User: What is the target, and where does the binder sit on it?

Model: It is an HxlR-family DNA-binding transcriptional regulator from Chitinophaga arvensicola, or possibly one domain of it. The site is mostly helical, with hydrophobic side chains among charged and polar ones, and takes in some loop residues.

User: Here is the target: MITESLPDNEACAGSLKNMLDALSVINGKWKLALILCLVQSSKRFNEIQQEIPGISSRILAKELKDLELNDFIKRHVYPTTPVSIVYEATAYSRTLKNVIGELSTWGGQHREKIKASMRKQS

And the starting minibinder, 86 residues long: SYEEEREEVLDIIETLMRVLSRIYSALEEEEEKGKGGKSKEKKKKIRAAMKILYKAYEEIKKNPDGDFLQVYFDALMQVLDILFSN

This is the structural model for those sequences.
């Protein structure tokens, strides 16, 4: 299964890890929930926590930091009294729709092609 | 394992439905305050997304040997298409 065509240098291994890390957003319940929550409107920490039942403050802080490091959200500091910290989904997060859509479309088309081949066209 | 992954996907779908339900409630409060110029449109989108997630959840639960990842990704694509359209 593993072939000589797979890159074995550190740069290629790093690229694969980065891709798998990005895809983890698709499989994780907290990160997807956070993105959906923030796409609707920018929110403060406590507002986010109220919209995601069962998330602890510790987990929420960790997940927001991970999403920020991956550029799926931005943290804004506004000069209000007291200072406001607001989280917002970035335009980059919207690219996840395209990735998920392509995977779903290709998988469905592939499955239909295999089903049709097994039925011998009728 | 397959069963652990299937249960994780069900947990994700349930979590997303609960999040959307909370957002829906917040939009209803905005409408009652007269601030909801776009709240009606957003509520329709959220209701459609929740219906899609519910159907996917039920399909996966009913078919323990089914292709739960395909069902999940199909549903997620539709949900994101609806919710990211603005």
């Amino acid at each position: 299964m593993i072939t000589e065509s797979l890159p074995d240098n550190e740069a290629c291994a790093g690229s694969l890890k980065n891709m798998l890390d990005a895809l983890s957003v698709i499989n994780g319940k907290w990160k997807l929930a956070l993105i959906l929550c923030l796409v609707q409107s920018s929110k403060r920490f406590n507002e986010i926590q109220q919209e995601i039942p069962g998330i602890s403050s510790r987990i929420l802080a960790k997940e927001l930091k991970d999403l920020e490091l991956n550029d799926f959200i931005k943290r804004h500091v506004y000069p209000t009294t007291p200072v406001s910290i607001v989280y917002e989904a970035t335009a980059y997060s919207r690219t996840l729709k395209n990735v998920i859509g392509e995977l779903s479309t290709w998988g469905g088309q592939h499955r239909e092609k295999i089903k049709a081949s097994m039925r011998k066209q009728s | 394992s397959y069963e652990e992954e299937r249960e994780e996907v069900l947990d994700i779908i349930e979590t997303l439905m609960r999040v959307l339900s909370r957002i829906y409630s917040a939009l209803e409060e905005e409408e009652e305050k007269g601030k909801g110029g776009k709240s009606k449109e957003k509520k329709k989108k959220i209701r459609a997304a929740m219906k899609i997630l519910y159907k996917a959840y039920e399909e996966i639960k009913k078919n323990p040997d089914g292709d739960f990842l395909q069902v999940y990704f199909d549903a997620l694509m539709q949900v994101l298409d609806i919710l990211f359209s603005n």

How do they meet?

Model: The binder's first helix runs past target K29, L32, A33 and P53, while its third lies along target R94, K97, I100 and S104. All structures and binding effects here are computed, not measured. Each mutant is compared with the parent, the best design so far.

User: What does V19A do in the binder's first helix?

Model: It is predicted to be tolerated, and the parent stays. Valine rests against target I52, whereas alanine only grazes that area. Other contacts shift, with binder I23 reaching target C37, which may compensate.

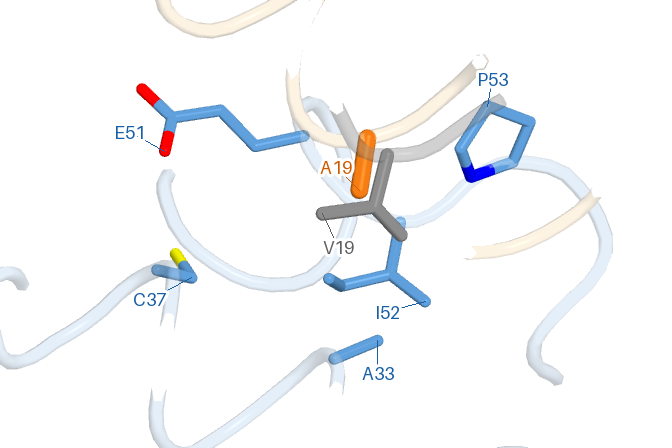
V19A near target A33, C37, E51, I52 and P53, with the old side chain gray, the new one orange and target residues blue. Throughout, dashed lines are the polar contacts of just the one model drawn; the discussion ignores those that don't recur across predictions.

User: And L16K, in the same helix?

Model: That mutant ranks far worse. Leucine sits against target L32, A33 and L36, but lysine yields no reliable model of the complex. Burying a charge in this hydrophobic patch is probably costly.

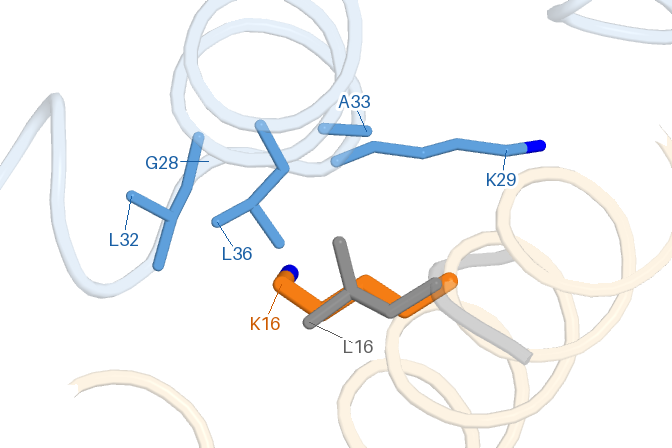
L16K beside target G28, K29, L32, A33 and L36.

User: What about F73R, in the third helix?

Model: It ranks about level with the parent and is not kept. Phenylalanine contacts target I26 and S104, while arginine just brushes I100, L103 and S104. The ring appears dispensable.

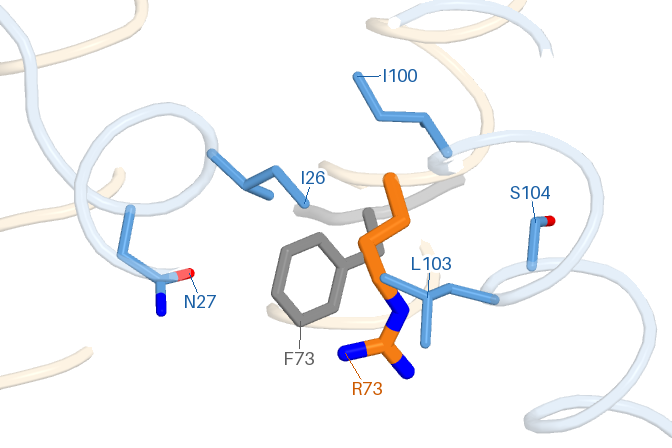
F73R with target I26, N27, I100, L103 and S104.

User: How does L16R fare?

Model: It is predicted to be severely damaging. Leucine's fit against target L32, A33 and L36 gives way to an uncertain binding mode, again suggesting that the patch rejects a positive charge.

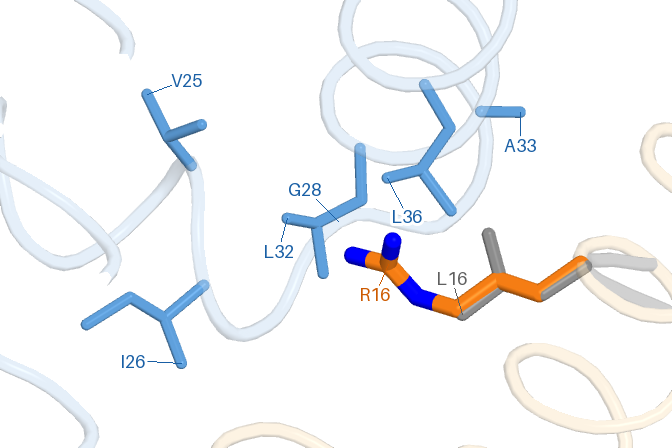
L16R laid onto the parent's pose, near target V25, I26, G28, L32, A33 and L36.

User: What happens with M77Y, in the third helix?

Model: This mutant is predicted to bind much more tightly and becomes the parent. Methionine hardly reaches target I100 and G101, whereas tyrosine lies against both and K97. Glycine's lack of a side chain plausibly leaves room for a flat ring. Binder K42 also gains a hydrogen bond to the target's Q40 backbone.

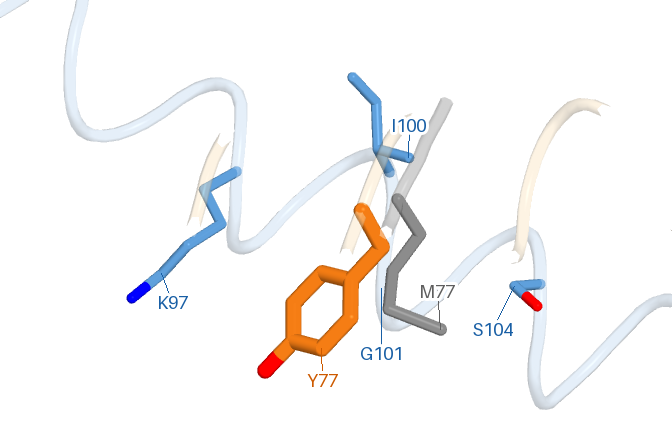
M77Y alongside target K97, I100, G101 and S104.

User: And F73L?

Model: It outperforms the parent in silico and is carried forward. The side chain trades target I26 for L103 while keeping S104, although binder L80 loses touch with target I100. Leucine may fit this spot more snugly than either phenylalanine or arginine.

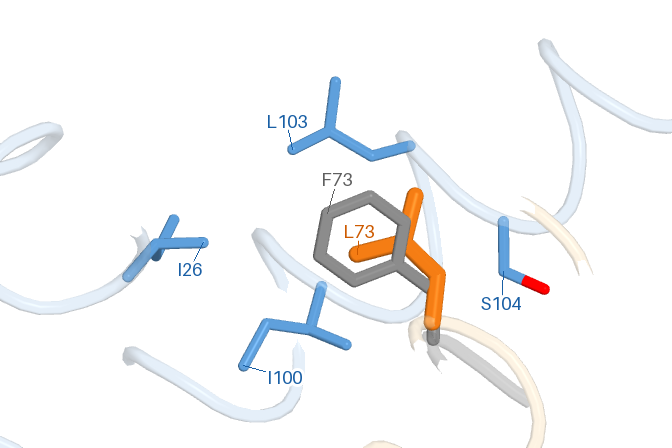
F73L among target I26, I100, L103 and S104.

User: What does F84M do, near the binder's C-terminus?

Model: Predicted binding is essentially unchanged, so F84 stays. Methionine gives up target K97 but keeps the packing with V39 and R94 and the backbone hydrogen bond to R94.

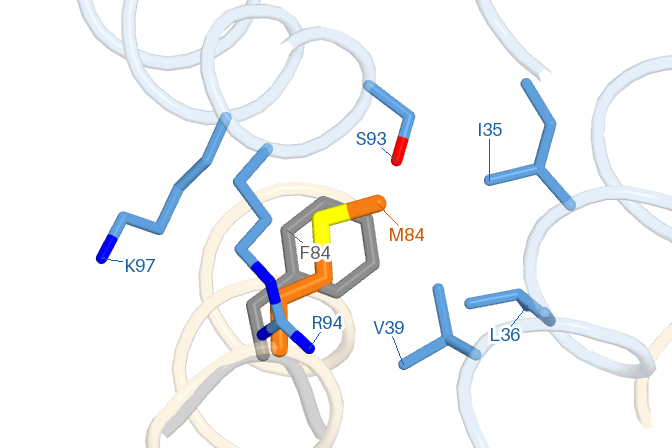
F84M with target I35, L36, V39, S93, R94 and K97.

User: And D74E, in the third helix?

Model: It is predicted to be tolerated, without displacing the parent. Aspartate hydrogen-bonds to target S104, which the longer glutamate merely skims. That bond seems to contribute little.

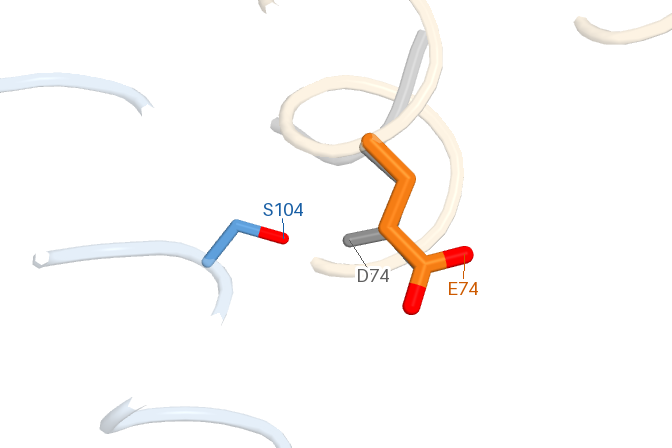
D74E next to target S104.

User: How about Y77P?

Model: The mutant underperforms in silico. Tyrosine covers target K97 and G101, while proline contacts I100 and G101, and binder F84 loses K97 too. Less packing on that lysine could explain it, as could proline's tendency to distort helices.

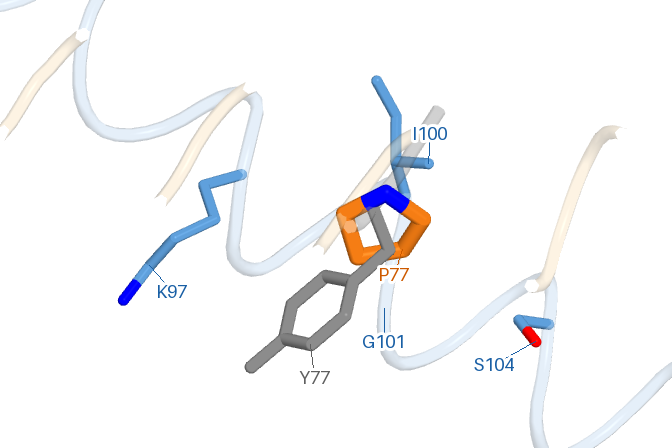
Y77P near target K97, I100, G101 and S104.

User: What comes of R22F, in the first helix?

Model: It is predicted to impair binding greatly. Arginine hydrogen-bonds to the target's Q50 backbone and lies along E51 and P53. Phenylalanine retains only E51, and probably suits this polar edge poorly because its ring has no hydrogen-bond donor or positive charge.

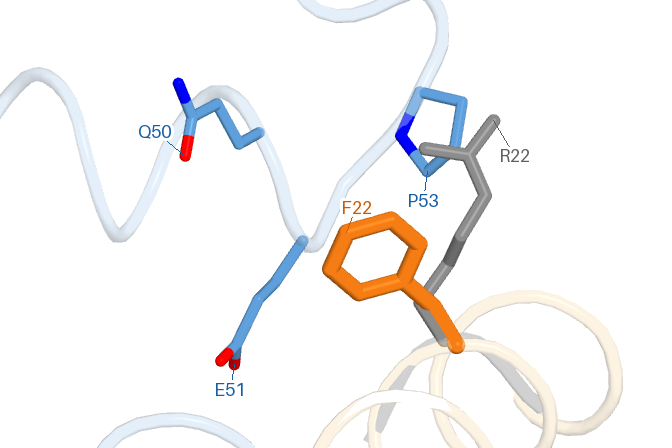
R22F facing target Q50, E51 and P53.

User: And Y77F?

Model: The two rank about equally, and tyrosine remains. Phenylalanine preserves the contacts with target K97 and G101 and adds I100. The ring therefore seems to matter more than the hydroxyl.

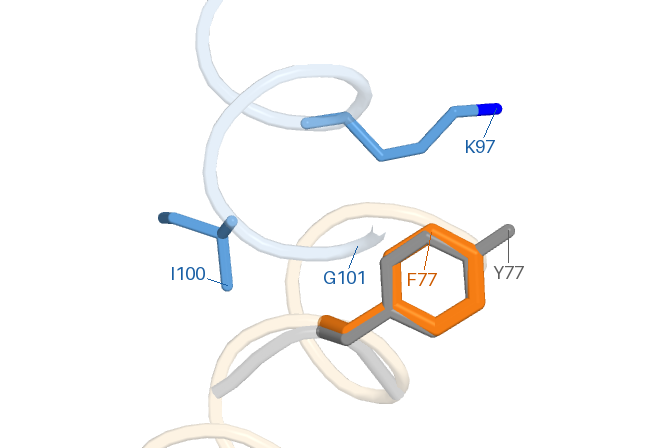
Y77F against target K97, I100 and G101.

User: What is the effect of F84S?

Model: It is predicted to be neutral, leaving the parent in place. Serine loses the packing with target V39, R94 and K97 but keeps the backbone hydrogen bond to R94. New contacts elsewhere, such as binder V79 with target L36, may offset the loss.

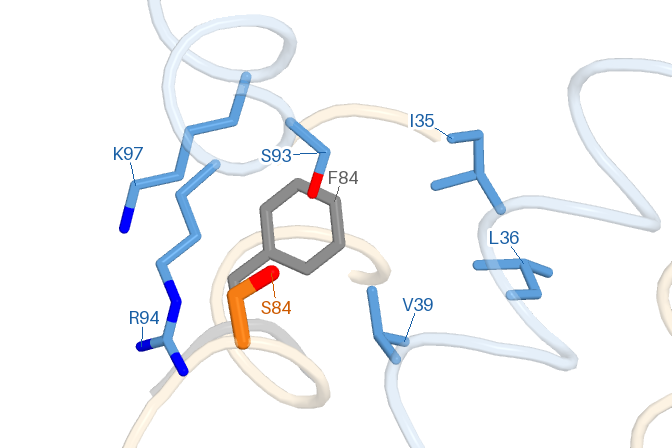
F84S near target I35, L36, V39, S93, R94 and K97.

User: What about L16K, K42R and F84H together?

Model: The combination ranks far worse. In the parent, these positions respectively engage target L32 and A33, the Q40 backbone, and V39, R94 and K97. The mutant cannot be placed with confidence. L16K had that effect alone and may be enough here, so the other mutations cannot be judged.

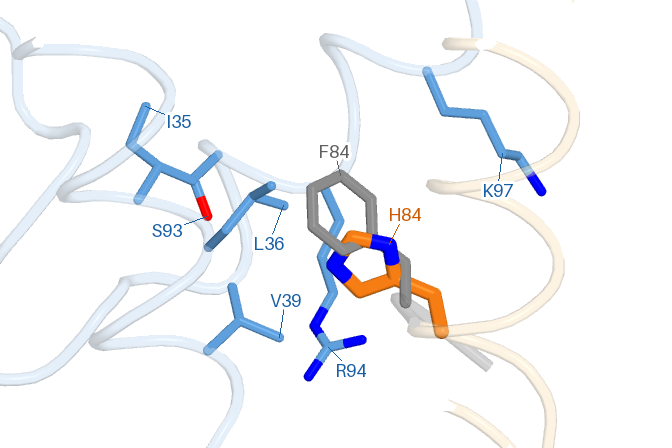
F84H laid onto the parent's pose, with target I35, L36, V39, S93, R94 and K97.

User: How does Y77I compare?

Model: It is predicted to bind more weakly. Like proline, isoleucine touches target I100 and G101 but misses K97. Of the residues tried here, only the aromatic ones reach that lysine, which may be why they rank best.

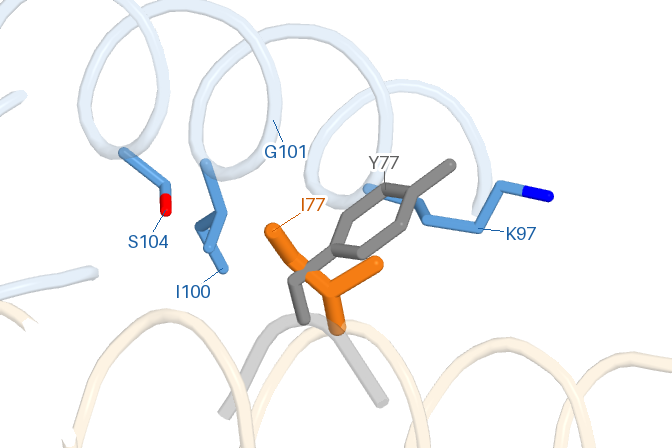
Y77I beside target K97, I100, G101 and S104.

User: And T15E, in the first helix?

Model: A large loss of binding is predicted. Threonine and glutamate both lie against target K29, though binder R18 loses target P53 in the mutant. The contacts do not explain so large a drop, and the nearby positive lysine evidently does not guarantee a welcome for an acid.

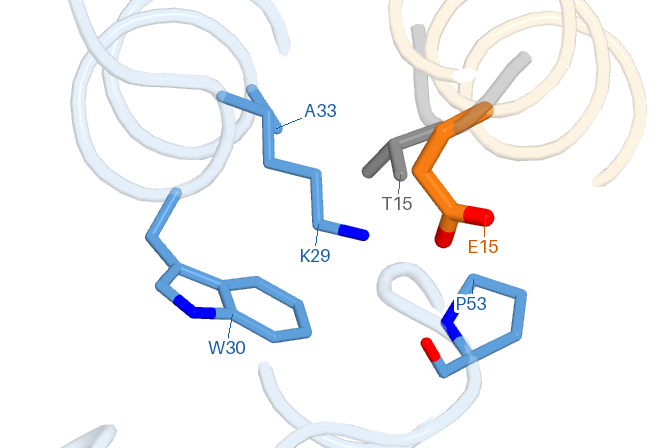
T15E with target K29, W30, A33 and P53.

User: What does E8R do, earlier in that helix?

Model: It is predicted to be advantageous and joins the parent. Glutamate has no stable partner on the target, while arginine hydrogen-bonds to both the side chain and backbone of N27. Its reach and donor groups probably help. Meanwhile binder T15 gains target W30, and binder I12 loses target K29.

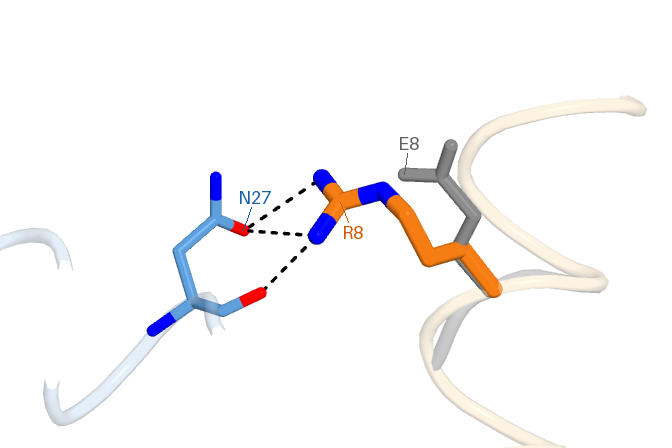
E8R next to target N27.

User: And L16M?

Model: It ranks much like the parent, which keeps its leucine. Methionine holds on to target L32 and A33 and also reaches L36. Being hydrophobic, it appears to suit the patch in a way that lysine and arginine do not.

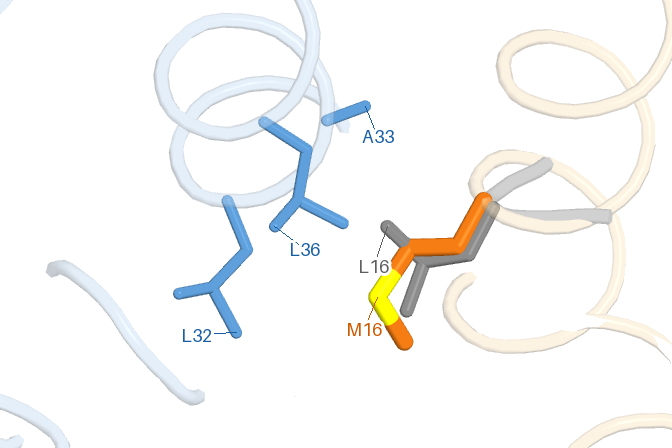
L16M against target L32, A33 and L36.

User: What happens when V19A, A26K and L27Y are combined?

Model: Together they are predicted to improve binding, and all are carried forward. Binder A19 gives up valine's packing with target I52. Binder K26 turns a marginal contact with target E51 into a salt bridge, despite approaching the target's like-charged K43. Binder Y27 hydrogen-bonds to target Q40, which leucine scarcely reached. V19A alone was neutral in an earlier parent, so the new polar contacts are plausible contributors, but neither is tested separately.

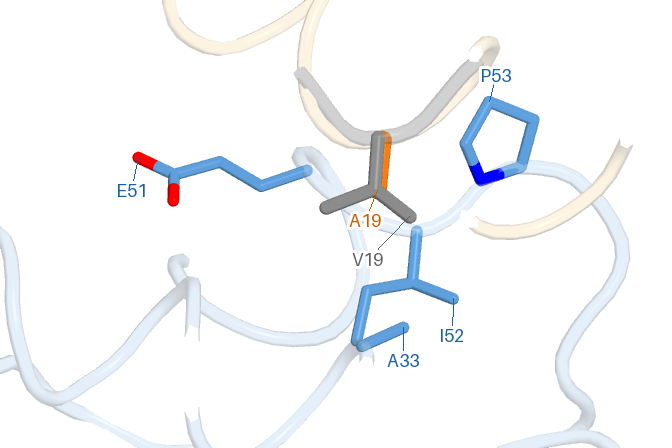
V19A in the combined mutant, with target A33, E51, I52 and P53.

User: And L83K, in the third helix?

Model: It underperforms badly in silico. Leucine rests on target L36, whereas lysine leaves the binder without a dependable placement. The likely cause is a charge pressed against a hydrophobic surface.

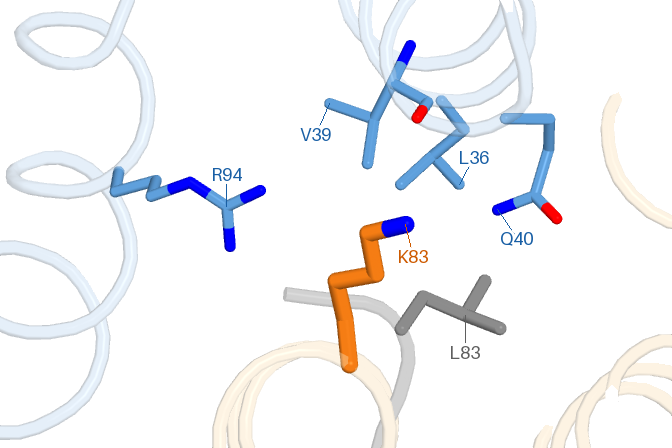
L83K laid onto the parent's pose, near target L36, V39, Q40 and R94.

User: Which design comes out best overall?

Model: The one carrying E8R, V19A, A26K, L27Y, F73L and M77Y. It ranks far better than the start and has a confidently modelled interface, though whether it really binds is unknown.

Its sequence is: SYEEERERVLDIIETLMRALSRIYSKYEEEEEKGKGGKSKEKKKKIRAAMKILYKAYEEIKKNPDGDFLQVYLDALYQVLDILFSN

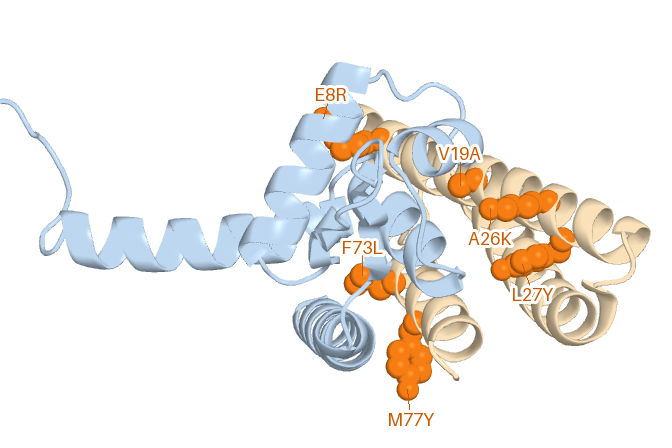
The whole final complex, with the target pale blue, the binder pale orange and side chains that differ from the start as orange spheres.

User: So what does this target want from a binder?

Model: The predictions favor a hydrophobic center: leucine or methionine at binder position 16 against target L32 and A33, and leucine at 83 against target L36. Along the target's K97 to S104 stretch, they favor an aromatic ring at binder position 77 and leucine at 73.

Around that center, they favor long hydrogen-bond donors, with arginine at binder positions 8 and 22. The modelled hydrogen bonds of those arginines, to target N27 and Q50, do not persist in the final complex, so their exact role is uncertain. Binder K26 and Y27, facing target E51 and Q40, are supported only as part of a combination. Binder positions 19, 74 and 84 accept the substitutions tried singly.

The changes predicted to impair binding, and so to avoid, are a positive charge at binder position 16 or 83, glutamate at 15, phenylalanine at 22, and proline or isoleucine at 77.